User: The target is a barnase inhibitor from Streptosporangiaceae.

Target sequence: MFLSDDGFPWAELLVAAEPPPPPHRPGWRVVRGPRCRTTGALFEEWAAALGFPGYFGRNWDAFDDCLGDLDPELTILVTGAQELLADEPPRELGVLLTLLGEAGRDGREHVVLQAPPESCHEFRTRLRQARDAFEMD

Starting minibinder: SDGDKEMGFLLASSVAILAPYYGADNKEEIRKKAEKIVDDNIKTLSLAEVKKKLEDYLEEILKELQ

Predicted starting complex, target first:
């Protein structure tokens, strides 16, 4: 929707002051953005939330393989998404966005990025800058 | 204002995201109705009043899922 105009047609922006409570439904997985400020922490949180296998290597290639194995009907809600990789260089977020976009083209429905109203404009700008930083390499 | 209009449509889109999260299966119908609430009201009501109308619409949806 709005993120499609920013070049992220695989994602939707959920504007809410607080993350919604976890759903009691099987088609959703919740990733906690505040726990994903570094790459290593992101790997731990996503592996736990999405059920990556115990042999998951903690690197982007392994992450990409695990994303490719996910049920294509899943929706991933990232709460507090403005905090994703906030303690890393912008290029690191660009890697994540690229991998999620590739998985989305394979028919996986949506990544939903939740951010509070006061952060959403800055977050959208950060997403575009991260993609641009990755692509310029 | 243009900023109020953009936020209104972001909030409308958010209603359509939350509906399937809570079990609704008519996301596109909900999205269109939420956008219509913004379109019908954003020129005459404040953003806060439009937000309230959107919250009321979401509450109506959630009651129907009970």
């Amino acid at each position: 929707m709005f993120l499609s105009d920013d070049g992220f047609p695989w994602a939707e922006l959920l504007v809410a002051a607080e993350p919604p409570p976890p759903p009691h439904r099987p088609g959703w997985r919740v990733v906690r953005g505040p726990r994903c400020r570094t790459t290593g922490a992101l790997f731990e949180e996503w592996a736990a939330a999405l059920g990556f296998p115990g042999y998951f290597g903690r690197n982007w290639d392994a992450f990409d393989d695990c994303l490719g194995d996910l049920d294509p009907e899943l929706t991933i809600l990232v709460t507090g998404a403005q905090e994703l990789l906030a303690d890393e260089p912008p290029r690191e977020l660009g890697v994540l966005l690229t991998l999620l976009g590739e998985a989305g083209r394979d028919g996986r429905e949506h990544v939903v990025l939740q951010a509070p109203p006061e952060s959403c404009h800055e977050f959208r700008t950060r997403l575009r800058q991260a993609r641009d930083a990755f692509e310029m390499d | 204002s243009d900023g109020d209009k953009e936020m209104g449509f972001l909030l409308a889109s958010s209603v359509a995201i939350l509906a399937p999260y809570y079990g609704a299966d008519n996301k596109e119908e909900i999205r269109k109705k939420a956008e219509k609430i913004v379109d019908d009201n954003i020129k005459t009501l404040s953003l806060a009043e439009v937000k309230k109308k959107l919250e009321d619409y979401l509450e109506e949806i959630l009651k129907e899922l009970q």

Every structure and binding outcome here comes from computation rather than experiment.

For the first step, how does Y21->W in the binder affect the bound state?

Model: It is predicted to be strongly destabilised. Y21, on helix 1, nestles among target P20, P21, P23, W28 and L77 and hydrogen-bonds to the P21 backbone. Tryptophan keeps all this and reaches target P22, but earlier residues in the helix shift from target F2 toward M1. The larger ring may push the helix out of position.

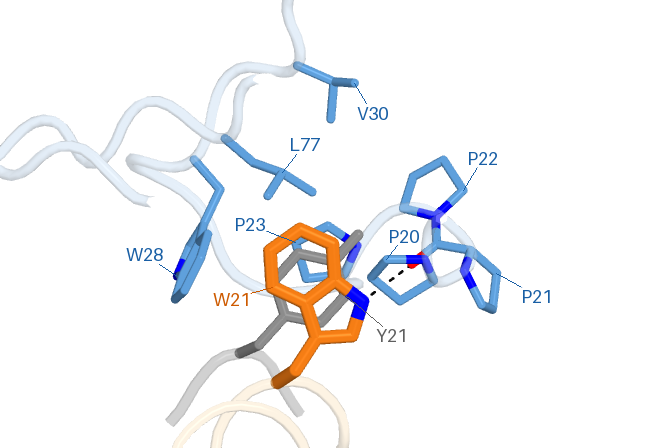
Y21->W near target P20, P21, P23 and W28, with the old side chain gray, the new one orange and target residues blue. Throughout, dashed lines are the polar contacts of just the one model drawn; some don't hold up in repeat predictions, and the text doesn't count them.

User: Is I17->K/P20->F likely to hurt the interaction?

Model: Yes, it is expected to hurt badly. In the parent, I17 rests against target E12, L14 and V112, while the backbone of binder P20 hydrogen-bonds to target R25. The variant cannot be placed reliably. Burying a charged lysine may be costly, though neither mutation is isolated.

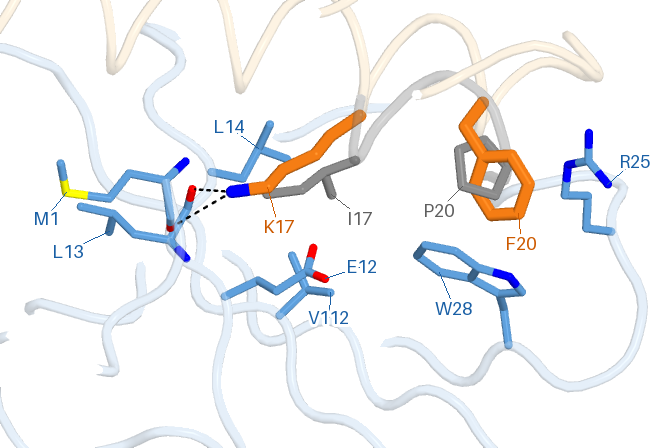
I17->K/P20->F near target E12, L14, R25 and V112.

User: Does I17->W/P20->F improve, impair or maintain binding?

Model: It impairs predicted binding. W17 keeps target E12 and V112 but trades L14 for W28. F20 lies against target R25 and W28 without the backbone hydrogen bond. Two added aromatic rings may be too bulky for a close fit.

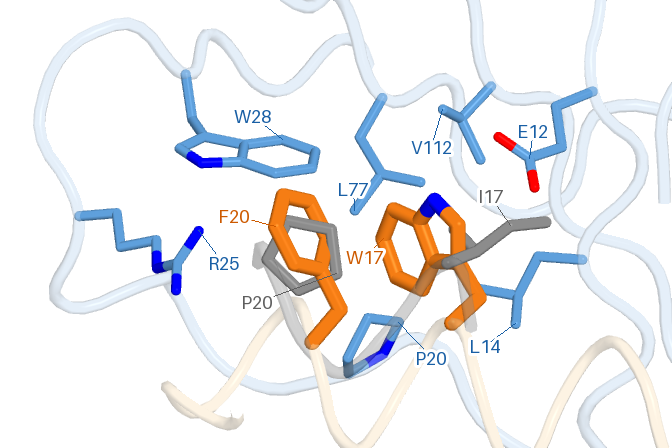
I17->W/P20->F near target L14, R25, W28 and V112.

User: What does Y21->V/G23->W do to the bound state?

Model: The modelled complex is greatly destabilised, with no dependable arrangement. Valine probably cannot fill the tyrosine's site, while tryptophan may strain the loop where G23 only grazes target R25. Either could be responsible.

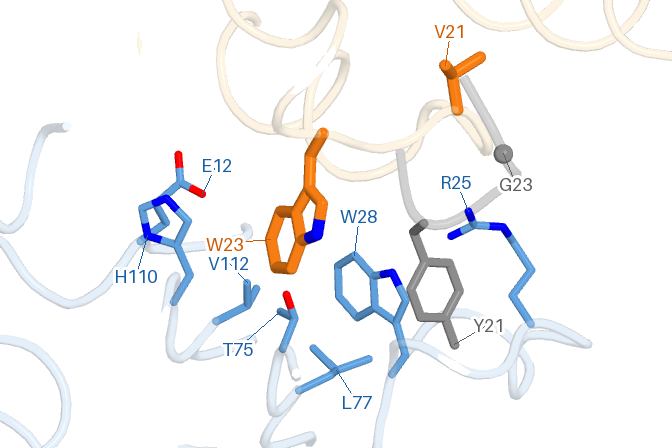
Y21->V/G23->W laid onto the parent's pose, near target R25, W28 and L77.

User: Would Y22->F/G23->A harm the interaction?

Model: Yes, the predicted harm is large. Y22 brushes target P20, P21 and R25, whereas F22 settles on P21. A23 stays as marginal as glycine, and binder F9, L10 and S13 lose target F2. The local contacts explain little, but the hydroxyl or the flexible glycine may help shape the end of helix 1.

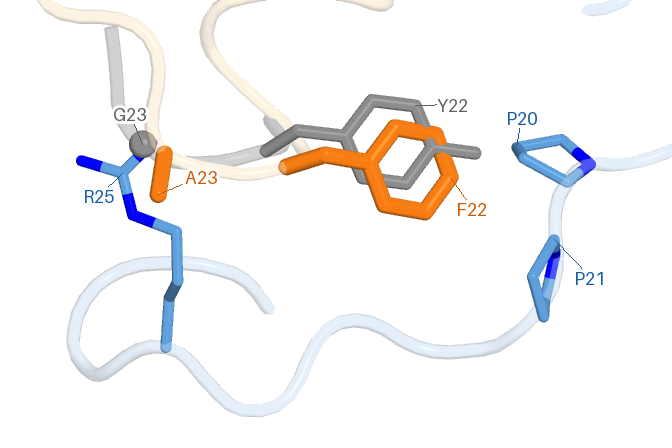
Y22->F/G23->A near target P20, P21 and R25.

User: Estimate the effect of I17->L on binding.

Model: Predicted binding is severely impaired. Leucine meets the same target E12, L14 and V112, yet binder F9 and L10 lose target F2, and L10 leaves V15 for M1. This suggests that isoleucine's branching helps seat the helix, and that hydrophobicity alone is insufficient.

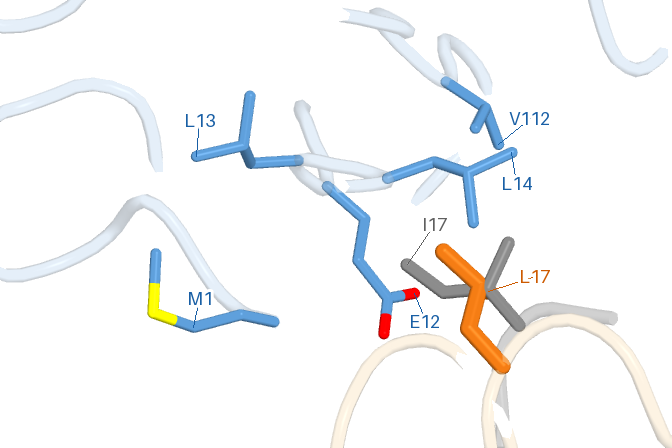
I17->L near target E12, L14 and V112.

User: How would you characterise the impact of L11->Y?

Model: The bound state is predicted to be stabilised. L11, on helix 1, hardly reaches target V15, whereas tyrosine lies against both V15 and P117. Binder M7 also gains target C120. The longer, flat side chain plausibly covers nonpolar surface that leucine leaves open. This variant becomes the parent.

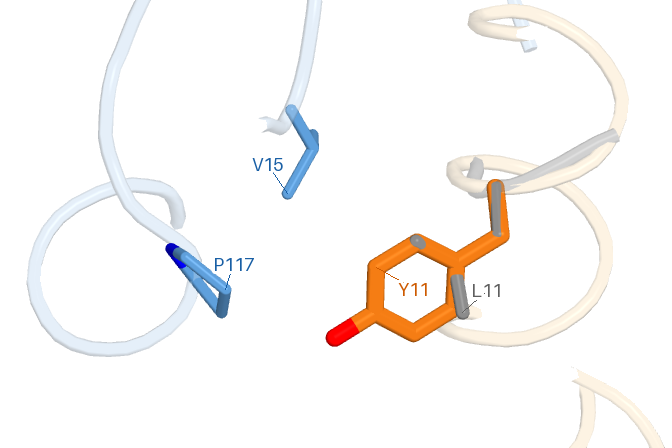
L11->Y near target V15 and P117.

User: Is S13->N/K43->E likely to weaken the interaction?

Model: No, it is expected to stay about the same. S13 skims target M1 and F2, while asparagine rests on F2, and binder R31 gains a salt bridge to target E12. Loop position 43 makes no lasting contact either way. The new contacts bring no clear benefit, so the parent stays.

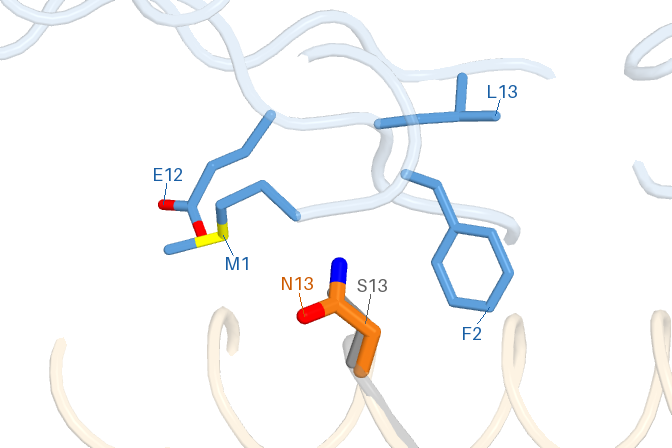
S13->N near target M1, F2 and E12.

User: Does I17->N/Y21->F improve, impair or maintain binding?

Model: It greatly impairs computed binding and leaves no trustworthy pose. Asparagine puts a polar amide where isoleucine meets target L14 and V112. Phenylalanine lacks the hydroxyl that presumably bonds to the target P21 backbone. Both may contribute.

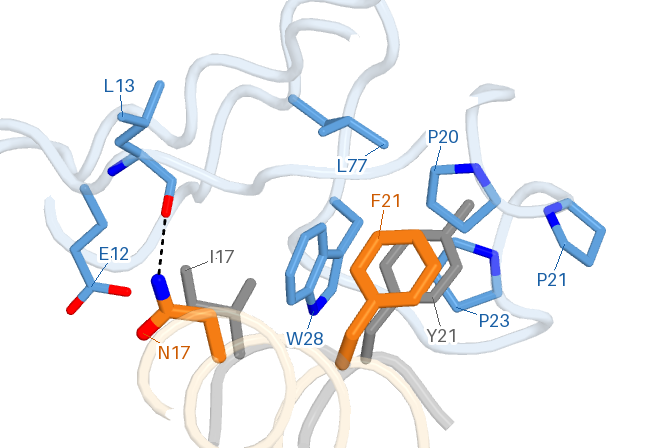
I17->N/Y21->F near target E12, P21, W28 and L77.

User: How does Y11->L/I61->T affect the bound state?

Model: It is destabilised in the prediction. Leucine keeps target V15 but gives up P117, and binder M7 loses target C120. That supports the value of Y11, although position 61, on helix 3 and without steady target contact, could affect the fold.

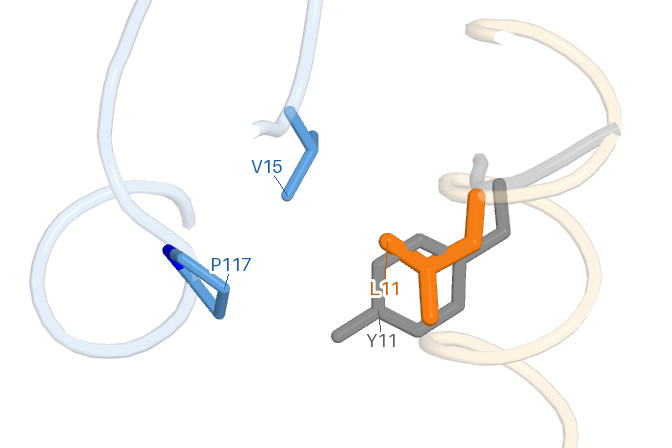
Y11->L near target V15 and P117.

User: Would L10->E hurt the interaction?

Model: Yes, a large loss is predicted. L10 sits against target V15. Glutamate keeps that contact, adds target M1 and even forms a salt bridge with R124. The ion pair probably cannot repay the cost of stripping water from a charge on this nonpolar patch.

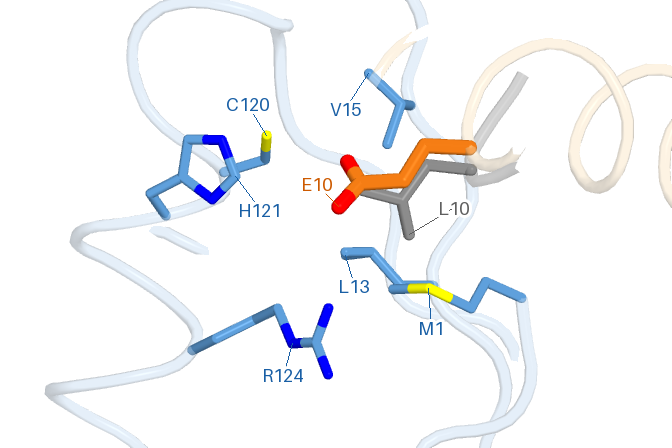
L10->E near target M1, V15 and R124.

User: What is your estimate for F9->L/L10->R?

Model: Binding is expected to be much weaker. Position 9 goes from no stable contact to grazing target M1. R10 meets target M1 and V15 but brings its positive charge close to R124, and binder M7 loses target P117 and C120. With the previous step, this suggests that position 10 tolerates neither charge.

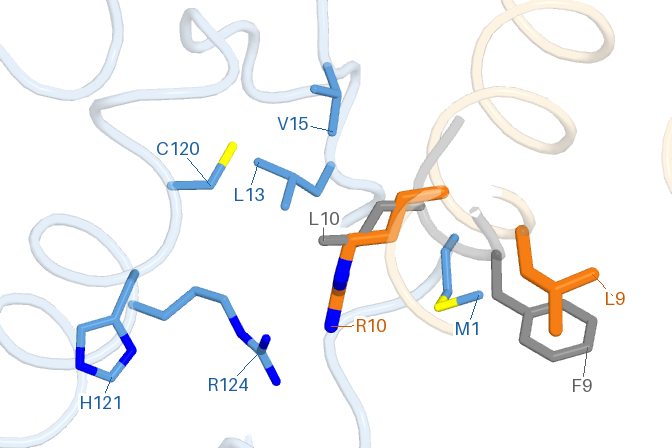
F9->L/L10->R near target M1, V15 and R124.

User: What impact does P20->E/E55->D have on the bound state?

Model: The modelled bound state is stabilised. In this parent, binder P20 only brushes target W28. Glutamate rests against that ring and makes a backbone hydrogen bond to target R25. Replacing proline may relax the end of helix 1. Position 55, on helix 3, has no steady target contact, so E20 is the likelier cause, though it is not isolated. Both mutations join the parent.

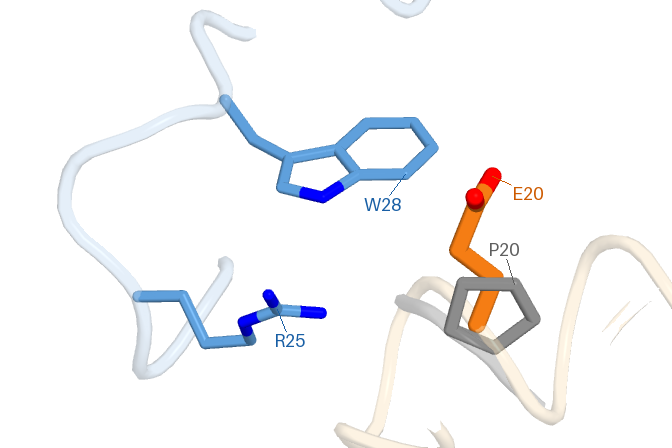
P20->E near target R25 and W28.

User: Is E20->D/Y21->K likely to damage the interaction?

Model: Yes, severely, according to the prediction. D20 keeps the backbone bond and adds a salt bridge to target R25. K21 retains most of tyrosine's contacts but loses target L77. A slender, charged chain is probably a poor substitute for a ring among these nonpolar residues, though D20 may share the blame.

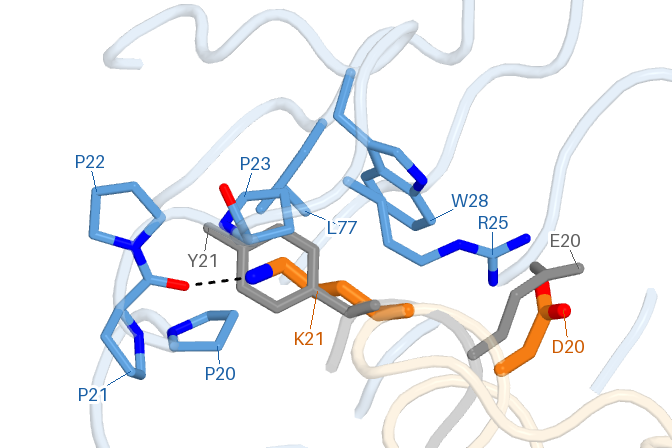
E20->D/Y21->K near target P23, R25, W28 and L77.

User: Does L10->Y/Y21->R improve, impair or maintain binding?

Model: Predicted binding is sharply impaired. Y10 keeps target M1 and V15, adds L13 and hydrogen-bonds to R124. R21, like lysine, loses target L77. The repeated loss points toward position 21, but tyrosine could also be too large at position 10.

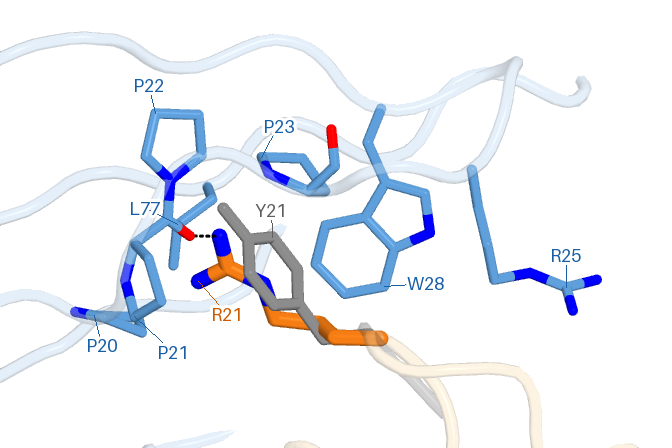
Y21->R near target P20, P23, W28 and L77.

User: How would you characterise L18->P/R31->I?

Model: The computed complex is heavily destabilised. L18 spans target L14 and P20, while proline scarcely reaches L14 and probably distorts helix 1. On helix 2, isoleucine removes the salt bridge from R31 to target E12. Binder M7 also loses target H121. The two mutations' effects cannot be separated.

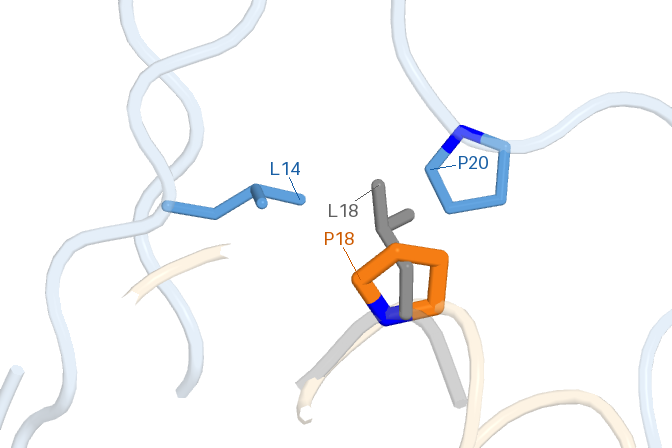
L18->P near target L14 and P20.

User: Would E6->Y/Y22->H weaken the interaction?

Model: Yes, it is predicted to be far weaker, with no reliable placement. In the parent, E6 lies against target H121 and pairs with R124, while Y22 rests on target P21. Tyrosine cannot reproduce that salt bridge, and histidine offers a smaller, more polar ring, so both ends of the helix may loosen.

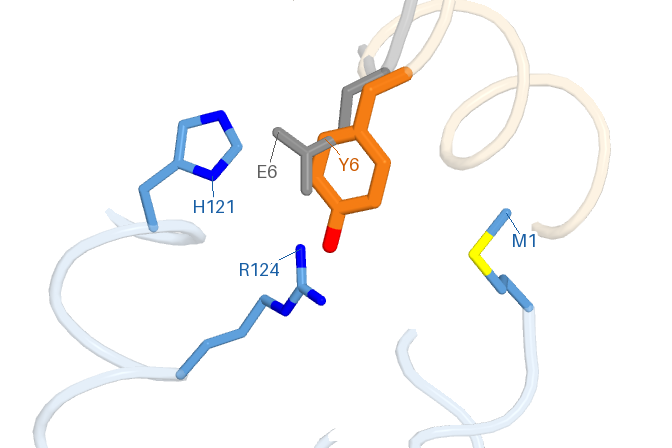
E6->Y laid onto the parent's pose, near target M1, H121 and R124.

User: Estimate what F9->L/S13->D does to binding.

Model: Predicted binding is roughly maintained. F9 only skims target M1, while S13 contacts M1 and bonds to its backbone. Both replacements rest on target F2, as does binder L10, and D13 approaches the like-charged target E12. Gains and losses may cancel, and the parent stays.

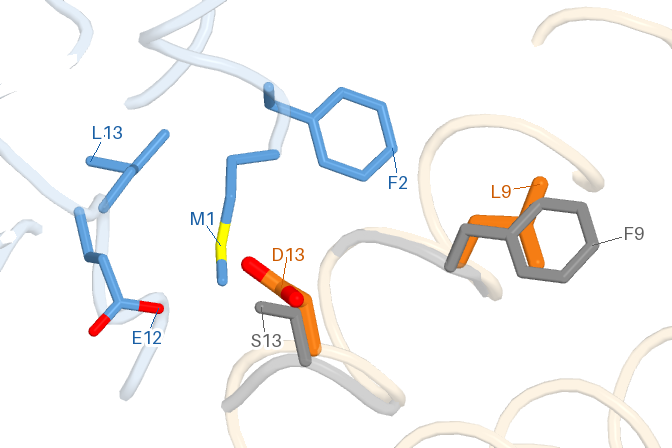
F9->L/S13->D near target M1, F2 and E12.

User: Which design is best overall, and what does this target want from a binder?

Model: The best carries L11->Y/P20->E/E55->D and is predicted to bind far better than the start.

Final sequence: SDGDKEMGFLYASSVAILAEYYGADNKEEIRKKAEKIVDDNIKTLSLAEVKKKLDDYLEEILKELQ

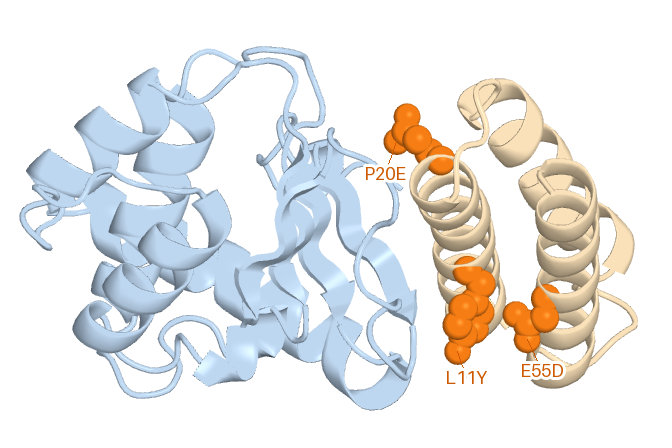
The final complex, with the target pale blue, the binder pale orange and side chains that differ from the start as orange spheres.

The predictions favor a closely fitted, largely nonpolar face on helix 1. That means leucine at 10 against target M1 and V15, tyrosine at 11 reaching P117, isoleucine at 17 against L14 and V112, and leucine at 18 across L14 and P20. At 21, they favor tyrosine, which fits among target P20, P23, W28 and L77 while bonding to the P21 backbone.

Around this face, the favored design has M7 against target P117, C120 and H121, and S14 bonded to the V15 backbone. Its E6 pairs with target R124, its K27 and R31 with target E12, and its E20 sits by target R25 and W28. Binder positions 9 and 13 appear more tolerant.

The predictions argue against charge at 10 and against even conservative replacements at 17 or 21. Paired mutations also suggest avoiding proline at 18 and leaving Y22 and G23 alone. An extra contact or salt bridge is not enough to make a substitution favorable.